Engineer: The target is the 16S rRNA (guanine(966)-N(2))-methyltransferase RsmD from a Gammaproteobacteria bacterium: MELPLPVPVAQRNRPVGSRADGRIRIIGGKWKGRKLDVADRPGLRPSMDRVRETLFAWLGGDVVDRRVLDLFAGTGALSFEALSRGAASAPLIERDRAAAGVLKAAATRLGANCRVHVASAPQWVRRQREWHWDLVFVDPPFDTRLGAETLGLLRGRDVLVYFEEADAGTRGGRDADTEDLPGWETLRESRAGACRFRLLRPAGAVARLAPVPGRC

The starting design is a 93-residue minibinder: DEEEEELFDKYFDALASYTYDALEELEEEGKFSEDEEGEEKEEDVMIDLTLELVRVMVDYLDQGPDINDEEDYDEFLEFLDKAVKKFKKRVRQ

This is the structural model for those sequences.
């Protein structure tokens, strides 16, 4: 299968988000405007620009020097954005080999301080003998079981968690099962399109990892 | 697993080498101007070639090559070489 020829990026007014030569662009930081590769794999969807803009507005300068862990890296949009804005490191966990290859290529092209691991996120987390990360991205595919499982594995750790899940499009009352996140407190929450996303901290935590209030 | 990750890394390193060599050759042929437009074209070309070569690598890895089998590795390199040559023809047109 042949890839399409490169298309000029003169169309600055088109939404970034994925499809018609709509390669994702890093929104801010030292790599602002740089393109990310998108593997054409089933179920691999980049985060919307609005989602990334909102998350990094919530984090503000608190992202600087964070040790990020991206457990469902996908296109890498969240982690490359974090690194662009000053995160210290961001290991990328991705089970899909094609997506992982694209991630490694992007990391190499950017000179990014991140390792790409071809692995299942729950299994990868269970293998860790020591814990080195204080900001964790949990953006699983539409299987909410993986989200809940992963949050369960992270319980008890002193980490800030970004959790993204499908918003079923049902207004009001859908997905009541995902409203209760045992062991976690919601610091921020928003929705965009078919996506619901939250910034979480451990329940009962002293404000060790709470973001310094920016403005959202 | 650890062995699968090691195999992936080994094959990716070859992919990266072929990608950079091809881009260097195209740059020496004057395919990318030194201004912002040329830098954007080079990035687009790198991305497109990367996507093609990742597909070659994944297709080959799905065949279950042995990390210690040099014939498997050499065959993979032949597939990379063919893909790069085909890609360069399209860019030169």
């Amino acid at each position: 299968m042949e890839l399409p020829l490169p298309v000029p990026v003169a169309q600055r007014n088109r939404p970034v988000g994925s499809r018609a030569d709509g390669r994702i662009r890093i929104i801010g930081g030292k790599w602002k405007g740089r393109k990310l590769d998108v593997a054409d794999r089933p179920g691999l969807r980049p985060s919307m620009d609005r989602v990334r803009e909102t998350l990094f507005a919530w984090l503000g300068g608190d992202v600087v020097d964070r040790r990020v862990l991206d457990l469902f890296a996908g296109t890498g949009a969240l982690s490359f954005e974090a690194l662009s804005r000053g995160a210290a490191s961001a290991p990328l966990i991705e089970r899909d080999r094609a997506a992982a290859g694209v991630l490694k290529a992007a990391a190499t092209r950017l000179g990014a301080n991140c390792r790409v691991h071809v692995a299942s996120a729950p299994q990868w987390v269970r293998r860790q003998r020591e814990w080195h990360w204080d900001l964790v991205f949990v953006d699983p595919p539409f299987d909410t079981r993986l989200g809940a499982e992963t949050l369960g594995l992270l319980r008890g750790r002193d980490v800030l968690v970004y959790f993204e899940e499908a918003d079923a499009g049902t207004r009001g009352g859908r997905d009541a099962d995902t409203e209760d996140l045992p062991g976690w407190e919601t610091l921020r929450e928003s929705r965009a399109g078919a996506c619901r996303f939250r910034l979480l901290r451990p329940a009962g935590a002293v404000a060790r990892l709470a973001p310094v209030p920016g403005r959202c | 697993d650890e062995e699968e990750e090691e195999l992936f890394d080994k094959y990716f390193d070859a992919l990266a080498s072929y990608t950079y060599d091809a881009l260097e050759e195209l740059e020496e042929e004057g395919k990318f101007s030194e201004d912002e437009e040329g830098e954007e074209k080079e990035e687009d070309v790198m991305i497109d070639l990367t996507l093609e070569l990742v597909r070659v690598m994944v297709d080959y890895l799905d065949q279950g090559p042995d990390i210690n089998d040099e014939e498997d590795y050499d065959e993979f390199l032949e597939f990379l070489d063919k893909a790069v040559k085909k890609f360069k023809k399209r860019v030169r047109q």

Where does it sit?

Analyst: Its first two helices lie against a target helix running from Arg97 to Arg109. The site also includes target strand residues, among them Arg23, Arg25, Arg34, Lys35, Asp37 and Arg115 to Val118. Every structure here, like every gain, loss or unchanged result, is computed rather than measured.

Engineer: Call the best design at each point the parent sequence. In binder helix 2, Leu51 only grazes target Asp37 and Val102. Would the L51K mutant be preferred over the parent?

Analyst: No, the parent is predicted to bind far better. The mutant has no reliable placement on the target, a loss that leucine's light contacts do not explain.

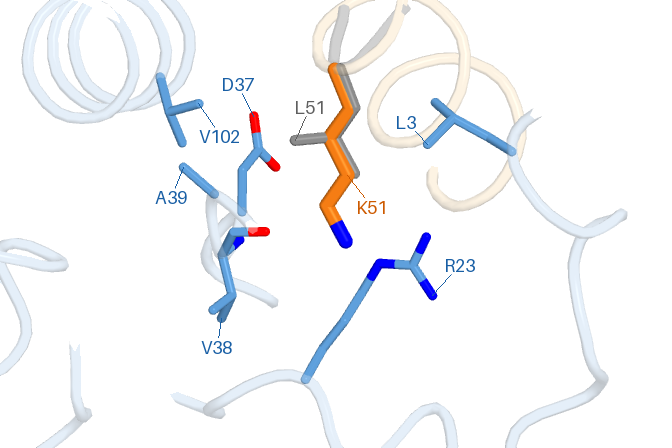
L51K near target Arg23, Asp37 and Val102, with the old side chain gray, the new one orange and target residues blue. Only one of the repeated predictions is pictured each time, with dashes for its possible hydrogen bonds; the text follows the consensus of the predictions, so the two can differ.

Engineer: Glu5, in binder helix 1, rests against target His117 and hydrogen-bonds to it. Does E5K bind more tightly or more loosely than the parent?

Analyst: Far more loosely, by prediction, and no convincing complex forms. Lysine cannot accept a hydrogen bond, and its charge may be unwelcome near target Arg115.

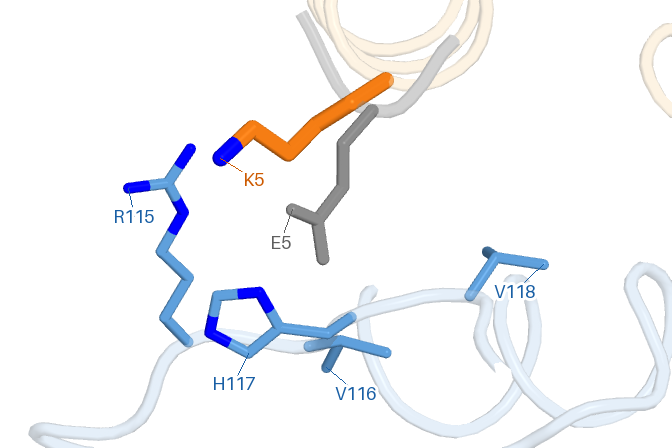
E5K beside target Arg115 and His117.

Engineer: Would E5I, at that same His117 contact, leave binding any different?

Analyst: Yes, it is computed to be much weaker, again without a dependable pose. Since an uncharged replacement also fails, losing the carboxylate is probably the shared problem.

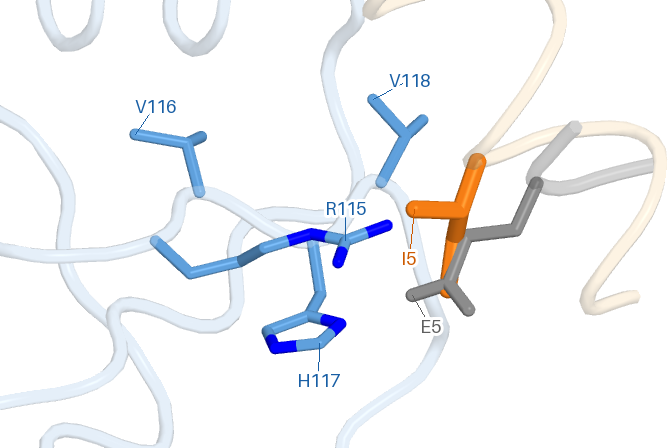
E5I beside target Arg115 and His117.

Engineer: Leu61, in binder helix 2, just brushes target Arg97. What happens to affinity with L61D?

Analyst: Predicted affinity falls. Asp61 lies against Arg97 and forms a salt bridge, but the binder moves and its Asp62 loses its own bridge to that arginine. The new pairing seems a poor exchange for the old.

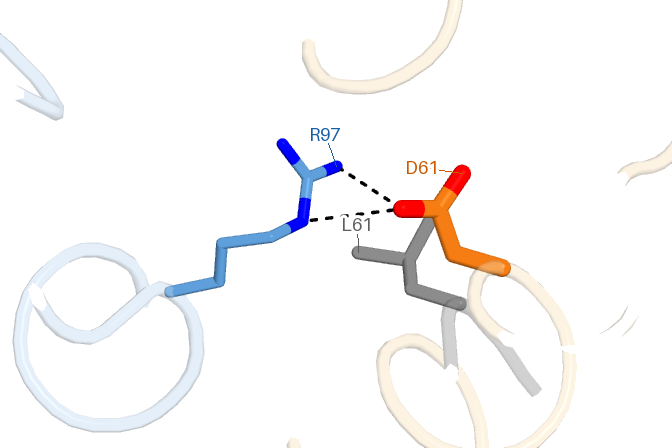
L61D with target Arg97.

Engineer: Glu43, in binder helix 2, bridges target Arg34 and Arg109 and touches Lys35. Would E43A be preferred?

Analyst: No, the parent is expected to bind better. Alanine makes no lasting contact, and the pose changes. The glutamate likely helps by tying the target's strand and helix to one point on the binder.

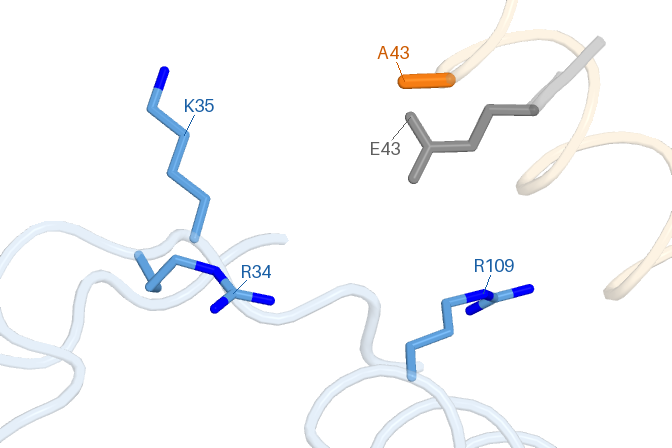
E43A among target Arg34, Lys35 and Arg109.

Engineer: Phe12, in binder helix 1, covers target Gly101, Lys104 and Ala105. Is F12I tighter or looser?

Analyst: Much looser in the prediction, with no trustworthy docking. Glycine and alanine leave a shallow patch on the target helix, which a broad ring probably covers better than a short, branched chain.

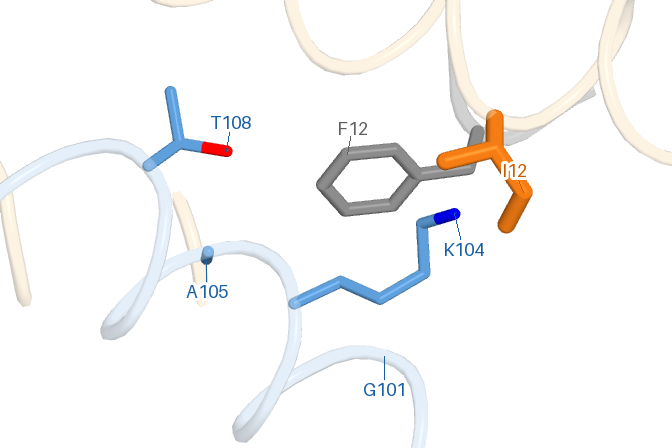
F12I facing target Gly101, Lys104 and Ala105.

Engineer: Asp62, in binder helix 2, has that salt bridge to target Arg97. Would D62S bind any differently?

Analyst: Yes, far more weakly as modelled, and its position becomes uncertain. Serine is polar but uncharged, so it presumably cannot hold the arginine as aspartate does.

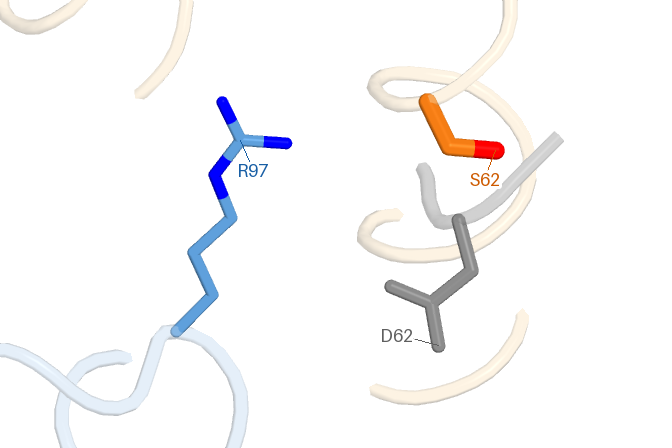
D62S with target Arg97.

Engineer: Asp9, in binder helix 1, pairs with target Lys104. What does D9E do to affinity?

Analyst: Computed affinity falls sharply, although Glu9 keeps the bridge. The binder shifts, bringing its Leu51 onto target Val102, while its Phe8, Glu40 and Ile47 lose target Arg97, Arg25 and Arg109, respectively. Accommodating the extra methylene may push the rest of the interface out of register.

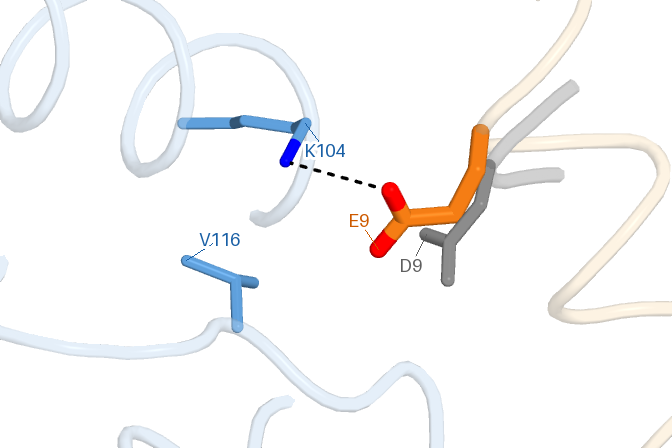
D9E near target Lys104 and Val116.

Engineer: Met46, in binder helix 2, leans on target Arg109. Would M46Q be preferred over the parent?

Analyst: Yes, it is predicted to bind better, and it becomes the parent sequence. Gln46 still lies against Arg109. In the adjusted pose, binder Leu51 meets target Val102 and binder Phe12 leaves target Gly101. A polar amide may suit the charged neighbour better, though the contacts do not settle the reason.

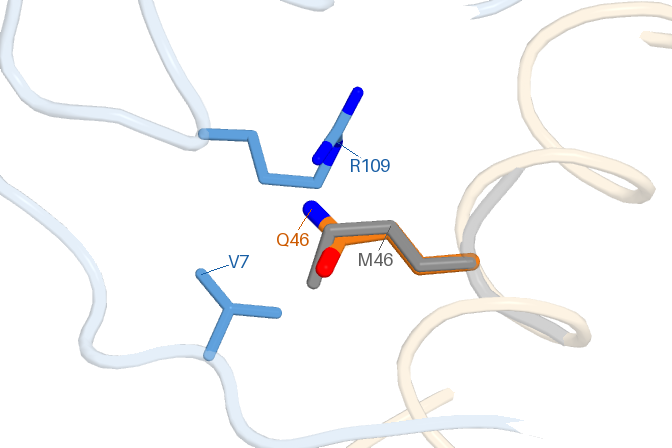
M46Q near target Val7 and Arg109.

Engineer: In this parent, Phe8 of binder helix 1 sits against target Ala100 and Lys104. Does adding F8Q tighten or loosen binding?

Analyst: It loosens predicted binding greatly, leaving no credible pose. Glutamine probably cannot replace the ring's nonpolar surface against alanine and the lysine's hydrocarbon stem.

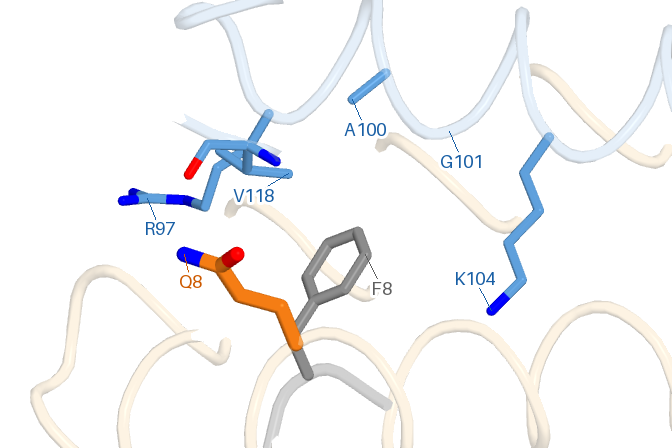
F8Q facing target Ala100, Lys104 and Val118.

Engineer: Asp44, in binder helix 2, now bridges target Arg23 and Lys35. Would D44E make any difference?

Analyst: Yes, binding is expected to be much weaker, with no well-defined complex. The charge is unchanged, which suggests that these bridges depend on aspartate's shorter reach.

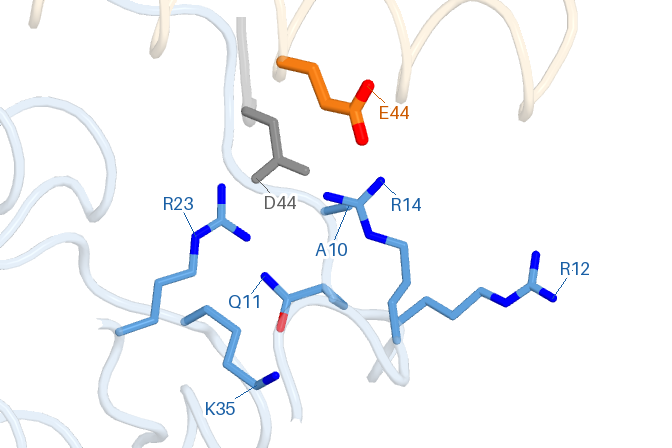
D44E beside target Arg23 and Lys35.

Engineer: Val54, in binder helix 2, nestles against target Ala98, Gly101 and Val102. What happens to affinity with V54M?

Analyst: Modelled affinity drops steeply. Met54 keeps only Gly101, the pose moves, and binder Leu51 comes off target Val102. The longer chain probably does not fit where the helices approach so closely.

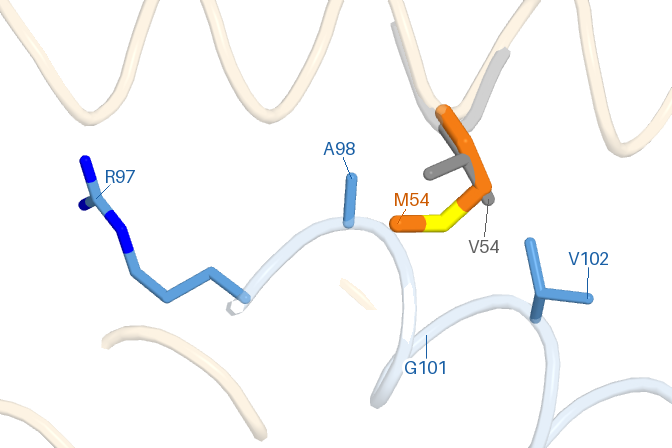
V54M against target Ala98, Gly101 and Val102.

Engineer: Would V54A, at the same patch, be preferred over the parent?

Analyst: No, the parent is predicted to bind far better, and the mutant finds no reliable seat. With both larger and smaller replacements losing, valine's size and shape appear to match this surface.

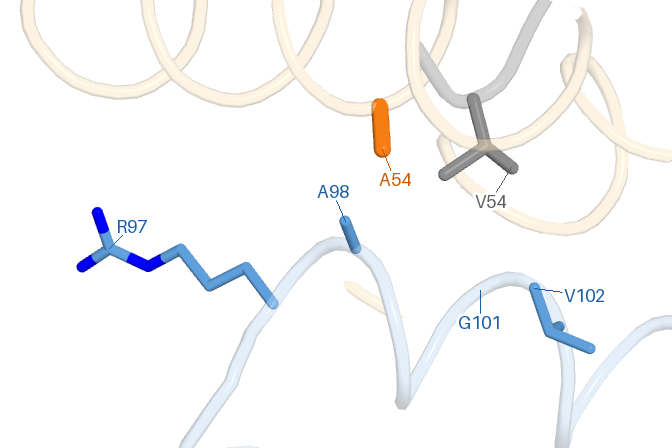
V54A against target Ala98, Gly101 and Val102.

Engineer: Leu51, in binder helix 2, now rests on target Val102. Does L51R bind more tightly or more loosely?

Analyst: More tightly, by prediction, so it joins M46Q in the parent sequence. Arg51 forms a salt bridge with target Asp37, despite the like charge of target Arg23 nearby. As the pose adjusts, binder Glu43 settles against target Arg34, and binder Asp44 gains a backbone hydrogen bond with Arg23. Arginine's long reach and forked tip may engage Asp37 in a way lysine cannot. However, L51K lacks M46Q, so the two mutants are not a clean comparison.

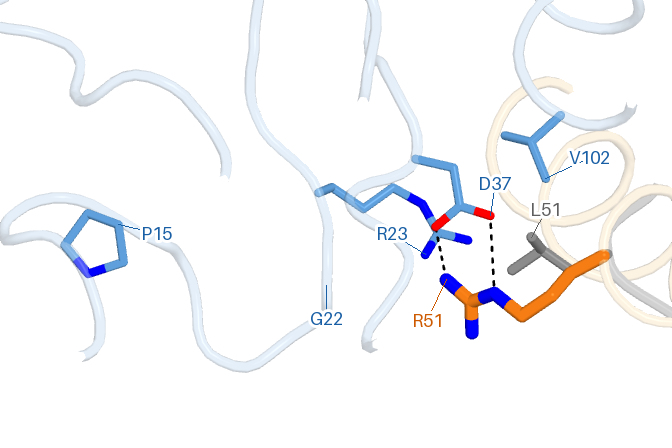
L51R near target Arg23, Asp37 and Val102.

Engineer: Asp72, in binder helix 3, has no persistent target contact. Would D72E bind any differently?

Analyst: No, predicted binding is essentially the same, and the parent keeps Asp72. Glu72 also stays clear of the target, which likely explains the tolerance. A backbone hydrogen bond appears between binder Leu61 and target Arg97 without evident benefit.

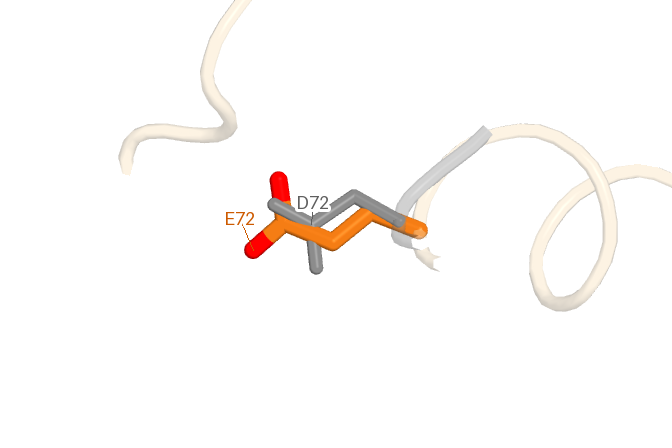
D72E, with no target residue close enough to show.

Engineer: Lys88, also in binder helix 3, likewise lacks a steady contact. What does K88V do to affinity?

Analyst: Computed affinity falls a long way. Val88 makes no steady contact either, yet the binder shifts. Its Glu40 loses target Arg25 and Lys35, and its Glu43 no longer lies against Arg34. Meanwhile its Glu5 settles on target His117 and its Asp9 bridges Arg115. No direct contact explains this, though valine's poor helix propensity might disturb the fold.

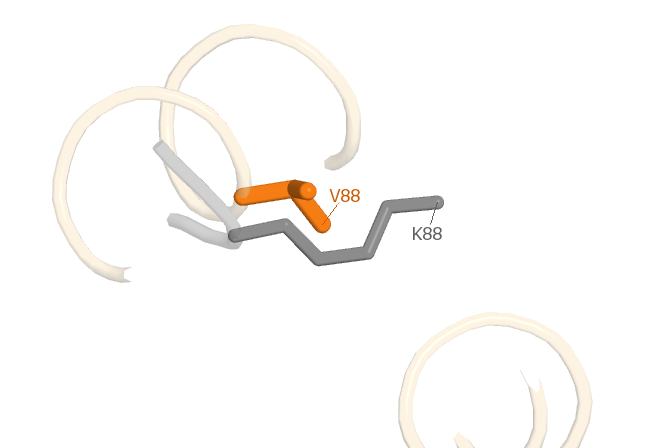
K88V, with no target residue close enough to show.

Engineer: Binder Asp62 still pairs with target Arg97 from helix 2. Would D62Y be preferred?

Analyst: No, the parent is expected to bind far better, and the mutant has no dependable placement. Neither serine nor tyrosine substitutes here, which points to a need for the negative charge.

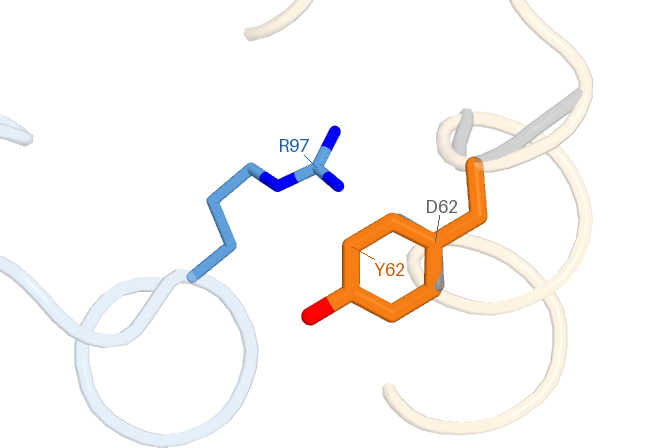
D62Y with target Arg97.

Engineer: Ile47, in binder helix 2, is tucked among target Arg23, Lys35, Asp37 and Arg109. Is I47E tighter or looser than the parent?

Analyst: Far looser, as modelled. Glu47 bridges Arg23 but presses against the negative Asp37. The binder moves, and its Glu40 loses target Arg25 and Lys35. Its Glu5 trades target Arg115 for Arg127 and leans on His117, while its Asp9 picks up Arg115. Repulsion and lost nonpolar packing probably outweigh the new bridges.

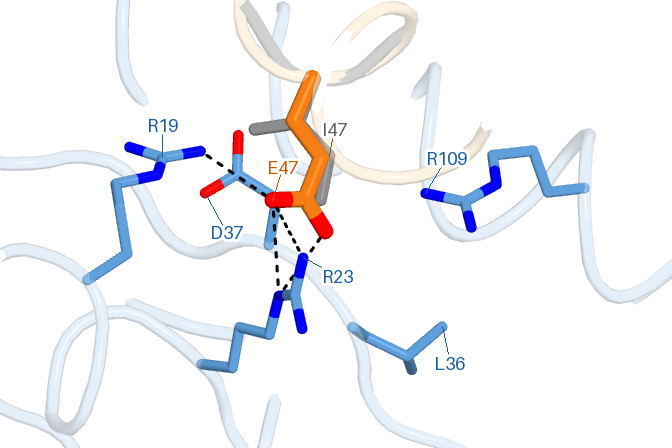
I47E among target Arg23, Asp37 and Arg109.

Engineer: Which design comes out best overall?

Analyst: The one carrying M46Q and L51R, predicted to bind far better than the start and with a confidently modelled interface: DEEEEELFDKYFDALASYTYDALEELEEEGKFSEDEEGEEKEEDVQIDLTRELVRVMVDYLDQGPDINDEEDYDEFLEFLDKAVKKFKKRVRQ

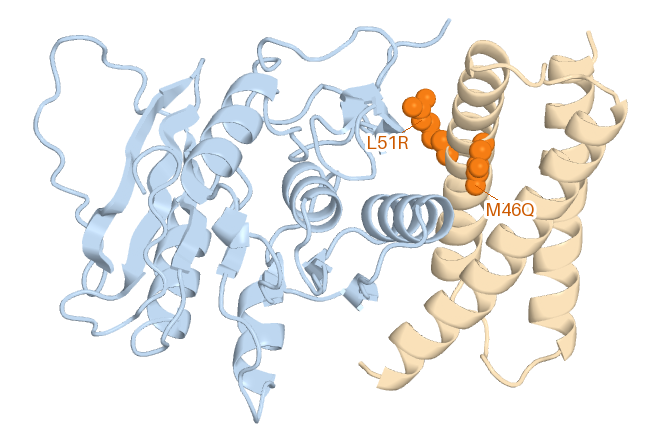
The final complex, with the target pale blue, the binder pale orange and the M46Q and L51R side chains as orange spheres.

Engineer: What does this target want from a binder?

Analyst: The predictions favor acidic side chains around a closely fitted nonpolar centre. Binder Glu5 meets target Arg115 and His117, Asp9 meets Lys104, Glu43 meets Arg34 and Arg109, Asp44 meets Arg23 and Lys35, and Asp62 meets Arg97. Binder Glu40 and Asp48 add bridges, though no mutant tests them directly.

For packing, they favor the binder's Phe8 and Phe12 rings and compact Val54 against the target helix, with Ile47 among the stems of charged target residues. They also prefer glutamine at binder position 46 and, alongside it, arginine at 51 to reach target Asp37.

They argue against removing the binder's acids at 5, 43 or 62, lengthening its aspartates at 9 or 44, giving up either ring, or resizing Val54. An added acid at 47 or 61 loses despite making a salt bridge, and Lys88 is better kept than changed to valine, even though it lies away from the interface.